Designing a nanobody against a Veillonella caviae DUF3310 domain-containing protein

Target, the DUF3310 domain-containing protein: MSDAVNHPSHYNQGAIEVIDFIEDRGFNFNVGNAVKYICRAPYKGKYVEDLQKAVFYLKRQRELNSKKKHKIGHLDVYDFAKHLPERLRIVIFIIDDISITNKIGRYYDMAIENLQEEIKIVQEDK

Starting nanobody, numbered sequentially along the chain: QVQLQESGGGLVQPGGSLRLSCTASESISGWLSIGWYRQISGKERELVARIRIESGIEDYSDSVKGRFTITRDNTKNTVYLQMNSLKRGDTAVYYCNAAERRGGVYYEIWGQGTQVTVSS

This is the structural model for those sequences.
Amino acid sequence: MSDAVNHPSHYNQGAIEVIDFIEDRGFNFNVGNAVKYICRAPYKGKYVEDLQKAVFYLKRQRELNSKKKHKIGHLDVYDFAKHLPERLRIVIFIIDDISITNKIGRYYDMAIENLQEEIKIVQEDK
Amino acid sequence: QVQLQESGGGLVQPGGSLRLSCTASESISGWLSIGWYRQISGKERELVARIRIESGIEDYSDSVKGRFTITRDNTKNTVYLQMNSLKRGDTAVYYCNAAERRGGVYYEIWGQGTQVTVSS
């Protein structure tokens, strides 16, 4: 398999890499995977499946009932997410706000709800 | 449909100041964020300043820190961008942007933009 198949064009081209943002925010396994799948969904040909994986990881994180916030990093969340479709960009903003909110569970629920709305819209178009 | 109305752009000399305003057509209570982005000619839109509504935390791009200040007036559903020590590189169209809450989910909305030109 050539490097072209494993070289996603969007999240590698001059923008903040997913792994750099994950490290900058100190995302754990669940949140890191959710962000990874959100960011790859538009570009890997399995849009709904990748968003469903992101929902799975966010639900796992939500079920822990952790009160742990993300690190406050130095990379700008808009610069990271600006090339994503609108609803996915908003989900990344919601996840990023967990670094500063005391309503941690509420924000995981908000992220899940917004992803599920996107999945519903796409499935109804088909 | 919620609308964002910008005003306050114009022509100013280097070192000068301008104050932009953005008024939402309804309450911004419960929204995720509201703020300012700019598009310098030939470049992509970039963050200038944003308020995260619940926390009150302000985000600034590095290029404007110490020179620009975002503030909000919830009684008028308005945010302001005070722009001091303006440089020629600040010349851009400035857009108000918000993540508005509707029915439990969020939508991004943009204003029409206002031109700021820094020239001697």
């Amino acid at each position: 398999m050539s490097d072209a198949v494993n070289h996603p064009s969007h999240y590698n081209q001059g923008a903040i890499e997913v792994i750099d943002f994950i490290e900058d925010r100190g995302f754990n396994f669940n949140v890191g995977n959710a962000v990874k799948y959100i960011c790859r969904a538009p570009y890997k040909g399995k849009y709904v499946e990748d968003l469903q994986k992101a929902v799975f990881y966010l639900k796992r994180q939500r079920e822990l009932n952790s009160k742990k916030k993300h690190k406050i990093g130095h990379l700008d969340v808009y610069d990271f997410a600006k090339h994503l479709p609108e609803r996915l960009r908003i989900v990344i903003f919601i996840i990023d706000d967990i670094s500063i909110t005391n309503k941690i569970g509420r924000y995981y629920d908000m992220a899940i709800e917004n992803l599920q709305e996107e999945i519903k819209i796409v499935q109804e178009d088909k | 449909q919620v609308q964002l109305q910008e005003s306050g752009g114009g022509l100013v000399q280097p070192g000068g100041s301008l104050r932009l305003s953005c008024t939402a057509s309804e309450s911004i209570s419960g929204w995720l964020s509201i703020g300012w982005y700019r598009q310098i000619s030939g470049k992509e839109r970039e963050l200038v300043a944003r308020i995260r509504i619940e926390s009150g935390i302000e985000d600034y791009s590095d290029s404007v820190k110490g020179r620009f200040t975002i503030t909000r007036d919830n009684t008028k559903n308005t945010v302001y961008l005070q722009m001091n020590s303006l440089k020629r590189g600040d010349t851009a169209v400035y857009y108000c942007n918000a993540a508005e809450r509707r029915g439990g989910v969020y939508y991004e909305i943009w204003g029409q933009g206002t031109q700021v030109t820094v020239s001697s």

All structures and binding effects described here are computed, and however plausible, none has been measured.

1. The first mutant carries L32H in the nanobody's CDR1, where leucine rests on the target's F93 and I94. The swap is predicted to diminish binding, so the starting design remains the reference, the best design so far. Histidine keeps F93 and hydrogen-bonds to D97 but leaves I94, while the binder's E54 loses a hydrogen bond to the target's T101. These changes do not single out a cause.

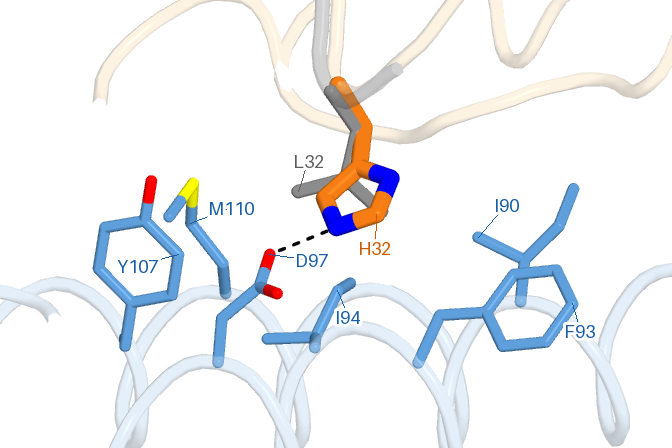
L32H near the target's F93, I94 and D97, with the old side chain gray, the new one orange and target residues blue. Only one of the repeated predictions is pictured each time, with dashes for its possible hydrogen bonds; a bond that most other predictions lack is treated as absent in the text.

2. A99I+V105L alters CDR3, where A99 has no steady contact and V105 touches the target's N114. Predicted binding is boosted, and this mutant becomes the reference. I99 reaches the target's I90 and F93, and L105 extends to E117. The larger hydrophobic side chains probably bury more helix surface, though neither swap can be credited alone.

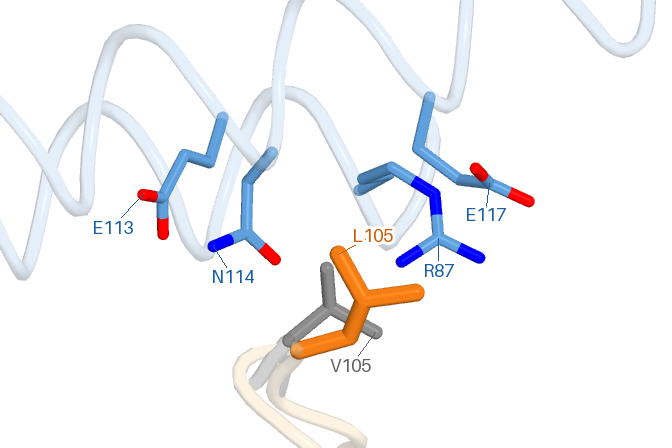
V105L with the target's E113, N114 and E117.

3. I99L+L105M revisits those positions, where I99 meets the target's I90 and F93 and L105 meets N114 and E117. The pair is predicted to diminish binding and is dropped. M105 keeps both neighbors, but L99 loses I90, and the binder's Y106 loses its backbone hydrogen bond to the target's N114. Side-chain shape seems to matter as well as hydrophobicity, although either swap could be responsible.

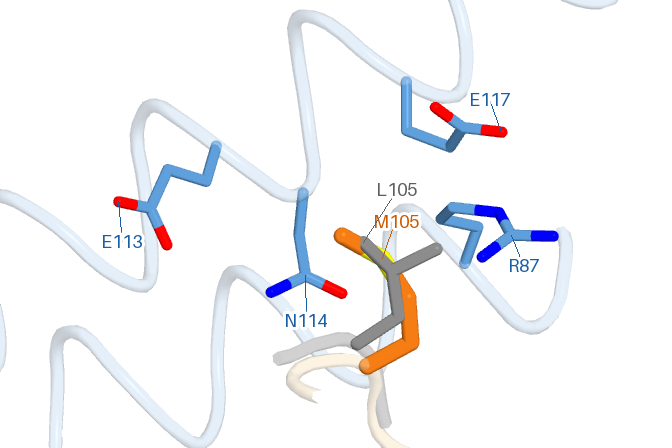
L105M with the target's E113, N114 and E117.

4. In CDR2, E54Y replaces a glutamate that hydrogen-bonds to the target's T101 and Y107 and forms a salt bridge with K103. Binding is expected to diminish, leaving the reference unchanged. Tyrosine lies against T101 and K103 without any of those bonds, which suggests that this target loop suits an acid better than a bulky neutral ring.

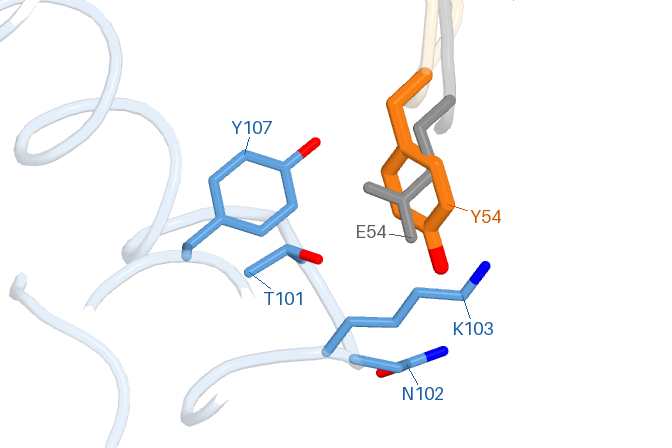
E54Y with the target's T101, K103 and Y107.

5. L105Y puts an aromatic ring where the CDR3 leucine touches the target's N114 and E117. This mutant has diminished predicted binding and is set aside. Tyrosine hydrogen-bonds to E117 but leaves N114, and the binder's Y106 again loses its backbone bond there. The new bond apparently cannot repay a poorer fit against N114.

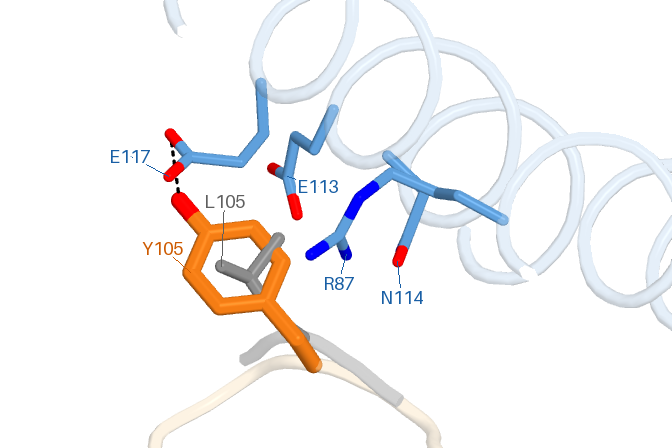
L105Y with the target's N114 and E117.

6. L105H offers a smaller, polar ring in place of the same leucine against the target's N114 and E117. It is predicted to diminish binding sharply, and leucine stays. Histidine touches only E117. Like tyrosine, it gives up N114, and it makes no compensating hydrogen bond, which may explain the larger penalty.

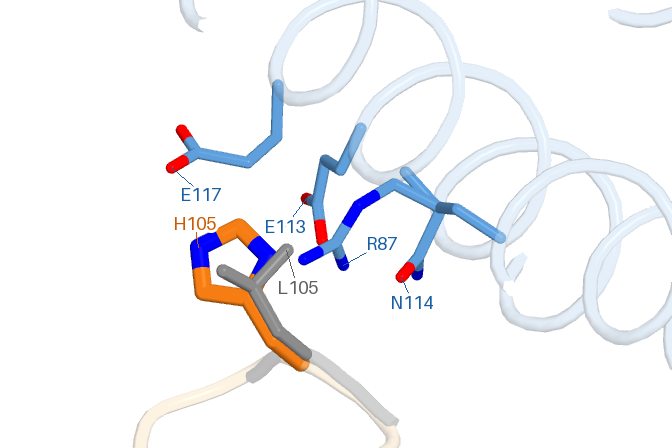
L105H with the target's N114 and E117.

7. E108P changes a CDR3 glutamate that forms a salt bridge with the target's R89 and a backbone hydrogen bond with E86. The predicted effect is to diminish binding, so the reference stands. Proline rests on E86 and I90, but it has neither a charge nor a backbone NH. Losing both polar links probably outweighs the added hydrophobic contact.

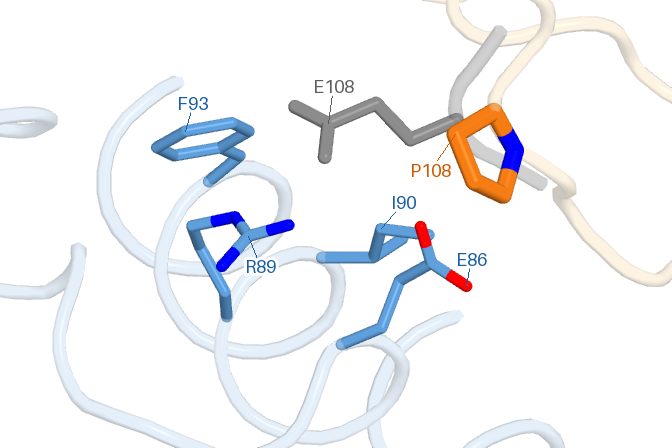
E108P with the target's E86, R89 and I90.

8. I57Y exchanges a CDR2 isoleucine that leans on the target's I100. The swap is predicted to boost binding and is carried forward in a new reference. Tyrosine touches both I100 and I72, although the binder's E54 loses its salt bridge to the target's K103 and its contacts with Y107. A flat ring may cover this hydrophobic patch better than a branched chain.

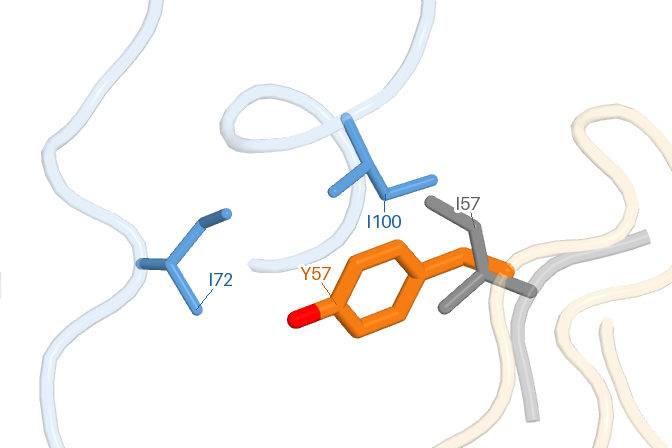
I57Y with the target's I72 and I100.

9. R52P+E108T changes two charged residues: R52 in CDR2 pairs with the target's D96 and D97, and E108 in CDR3 pairs with R89. Predicted binding is greatly diminished, and the mutant is discarded. P52 retains only contact with I100, T108 bonds to E86 but not R89, and the binder's R50 shifts from the target's D76 to D97. Removing salt bridges at two sites is the likely cost, but each swap's share is unknown.

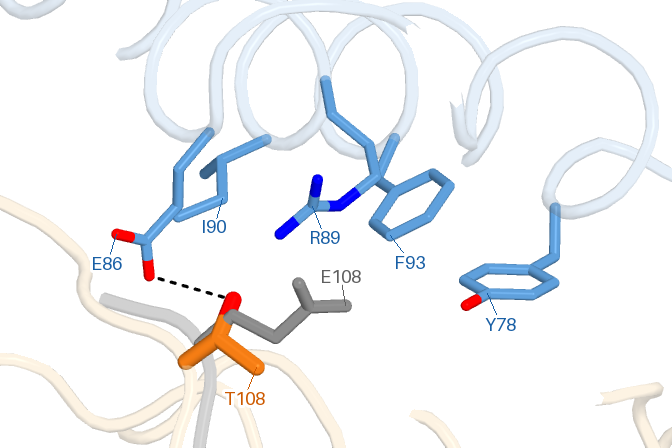
E108T with the target's E86 and R89.

10. E54D shortens the CDR2 acid, which now hydrogen-bonds to the target's T101 and touches K103. Predicted binding is essentially unchanged, and the reference keeps glutamate. Aspartate holds the T101 bond, forms a salt bridge with K103 and touches Y107. Either acid seems adequate, and the extra contacts bring no evident benefit.

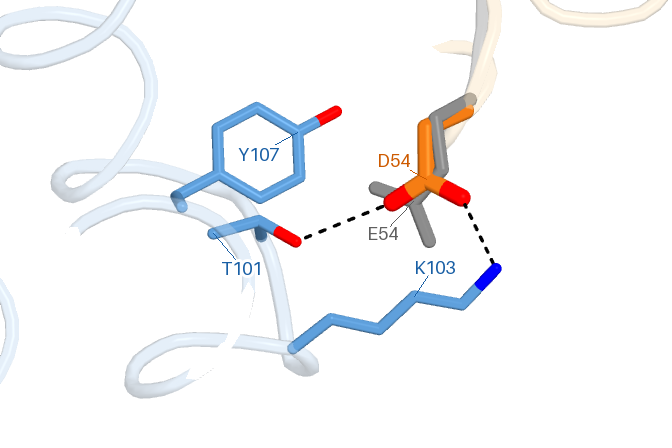
E54D with the target's T101, K103 and Y107.

11. E108R reverses the charge of the CDR3 residue that bonds to the target's E86 through its backbone and to R89 through its side chain. A large drop in predicted binding rules it out. Arginine forms a salt bridge with E86 but loses the backbone bond and brings positive charge near R89. The binder's framework residues E44 and L47 also lose the target's K82 and D76, so repulsion may be unsettling the wider interface.

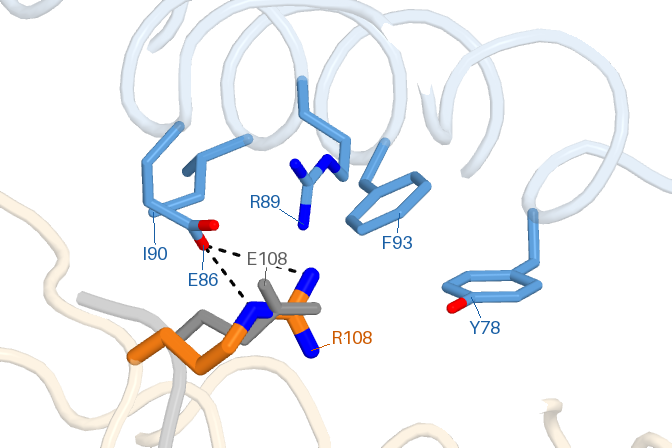
E108R with the target's E86 and R89.

12. R52Y replaces the CDR2 arginine that bridges the target's D96 and D97 and rests on I100. The mutant is predicted to show diminished binding and is not kept. Tyrosine touches D97 and I100 without bonding to either aspartate, probably leaving this acidic patch short of a polar partner.

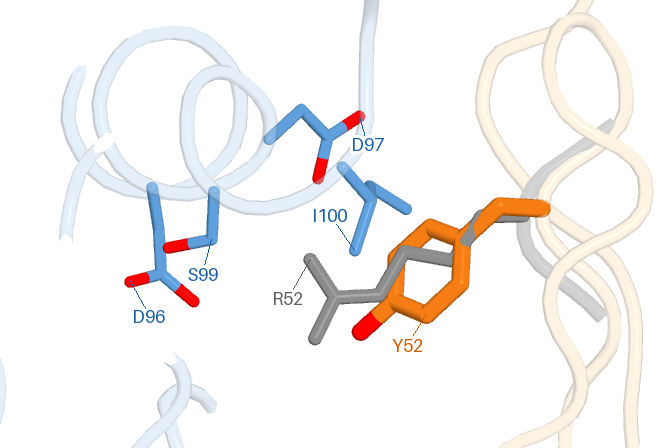
R52Y with the target's D96, D97 and I100.

13. R52H places histidine at the same site, where arginine meets the target's D96, D97 and I100. Predicted binding holds steady, and arginine remains in the reference. Histidine hydrogen-bonds to D97 and keeps I100, while the binder's E54 regains its bond to the target's Y107. Beside the tyrosine result, this suggests that a polar bond to D97 matters more than a full positive charge.

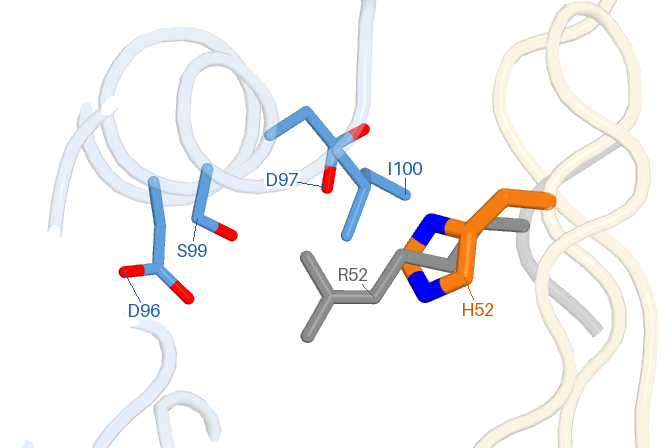
R52H with the target's D96, D97 and I100.

14. Y57H shrinks the CDR2 ring that spans the target's I72 and I100. No appreciable change in binding is predicted, so tyrosine is retained. Histidine touches only I100, which the binder's S55 now also meets. The I72 contact therefore looks dispensable, and tyrosine's advantage over isoleucine may lie in having a ring against I100.

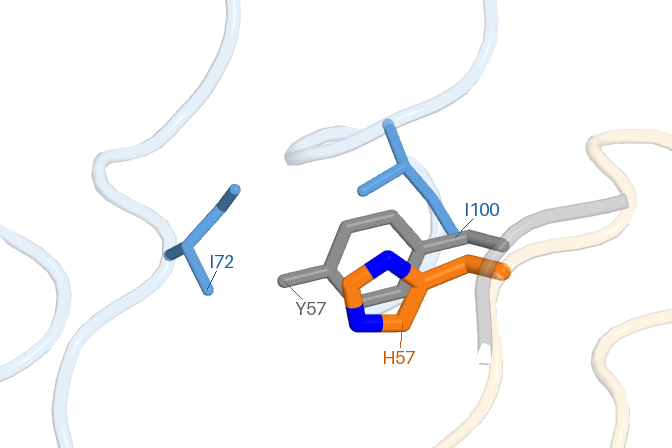
Y57H with the target's I72 and I100.

15. L32E introduces an acid in CDR1, where leucine now touches the target's I94 and Y107. Predicted binding stays about level, and the reference is unaltered. Glutamate leaves both neighbors and sits against D97 despite their like charges. The contacts do not explain why this is tolerated when histidine, in the starting design, is not.

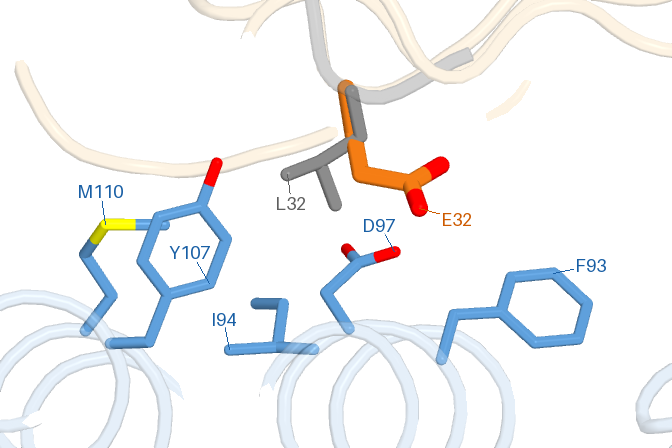
L32E with the target's I94, D97 and Y107.

16. Y106F removes the hydroxyl from a CDR3 residue that packs against the target's I94 and M110 and makes backbone hydrogen bonds to R87 and N114. This is predicted to boost binding, and the mutant takes over as the reference. Phenylalanine preserves all these contacts, while the binder's G104 gains a backbone bond to the target's N114 and L105 reaches E113. The hydrophobic site probably prefers a ring without a hydroxyl, letting the loop settle closer.

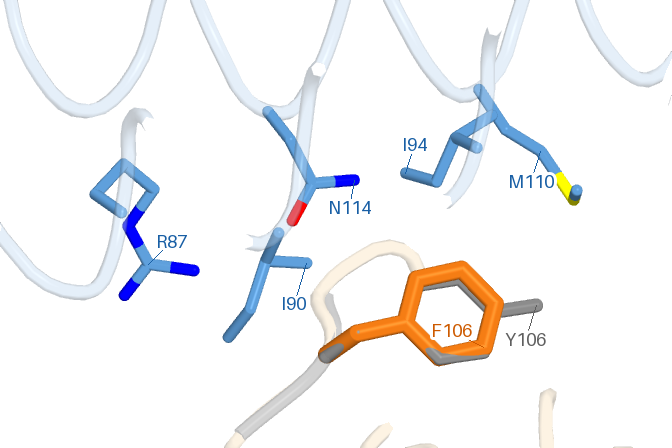
Y106F with the target's R87, I94, M110 and N114.

17. G104Y adds a side chain to the CDR3 glycine whose backbone bonds to the target's N114. The predicted effect on binding is neutral, so glycine stays. Tyrosine keeps that bond, hydrogen-bonds to E117 and touches E113, which the binder's L105 gives up. The gains and the loss may roughly cancel.

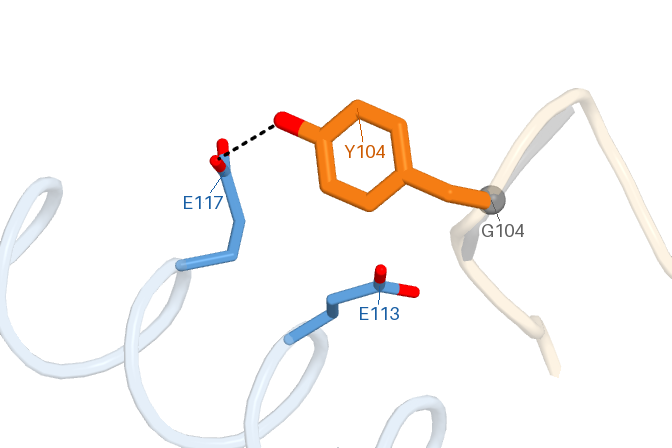
G104Y with the target's E113 and E117.

18. Y57H returns, now alongside F106, again replacing the CDR2 tyrosine that touches the target's I72 and I100. Once more, predicted binding hardly moves and the reference is kept. Histidine contacts only I100, supporting the inference that either ring suffices.

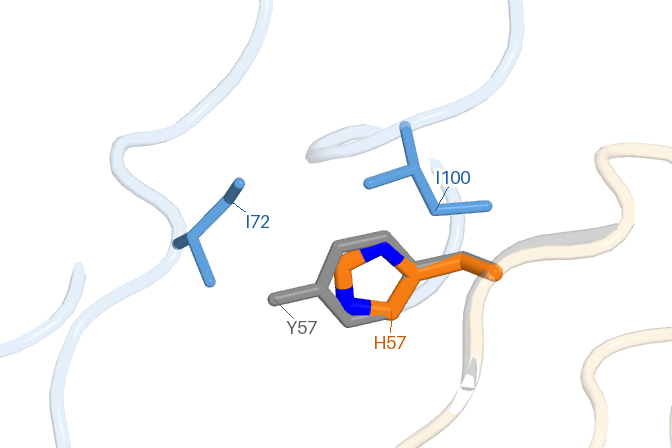
Y57H with the target's I72 and I100.

The best design overall is mutant 16, which carries I57Y+A99I+V105L+Y106F. Its interface is modelled with confidence, and it is predicted to bind far better than the starting nanobody.

Final sequence: QVQLQESGGGLVQPGGSLRLSCTASESISGWLSIGWYRQISGKERELVARIRIESGYEDYSDSVKGRFTITRDNTKNTVYLQMNSLKRGDTAVYYCNAIERRGGLFYEIWGQGTQVTVSS

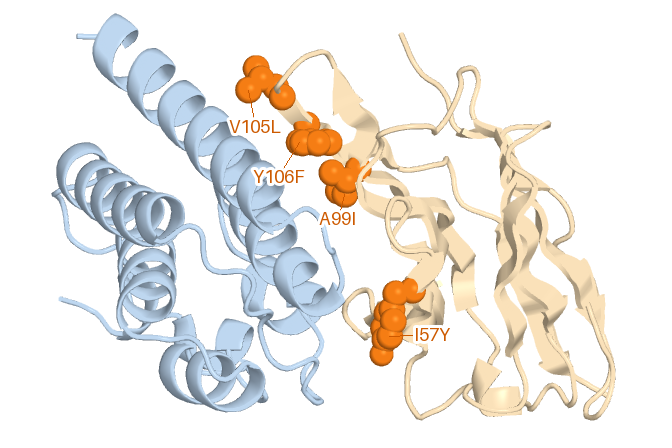
The final complex, with the target pale blue, the binder pale orange and side chains that differ from the start shown as orange spheres.

The predictions favor a binder that covers the target's helical face with well-fitted hydrophobic side chains from CDR3. Phenylalanine at 106 suits the target's I94 and M110, with backbone bonds to R87 and N114. Isoleucine at 99, against I90 and F93, and leucine at 105, against N114 and E117, are favored as a pair. In CDR2, position 57 favors a ring, tyrosine or histidine, over the target's I100.

Around these contacts, the predictions favor complementary polar groups: glutamate at 108 for the target's R89, arginine or histidine at 52 for D97, and either acid at 54 near T101 and K103. The binder's Y37, E44 and R50 also meet the target's Y78, K82 and D76, but their preferences are untested. Position 104 accepts glycine or tyrosine, and the evidence at 32 is mixed. The swaps to avoid, on these predictions, are tyrosine or histidine at 105, tyrosine at 52 or 54, and proline or especially arginine at 108.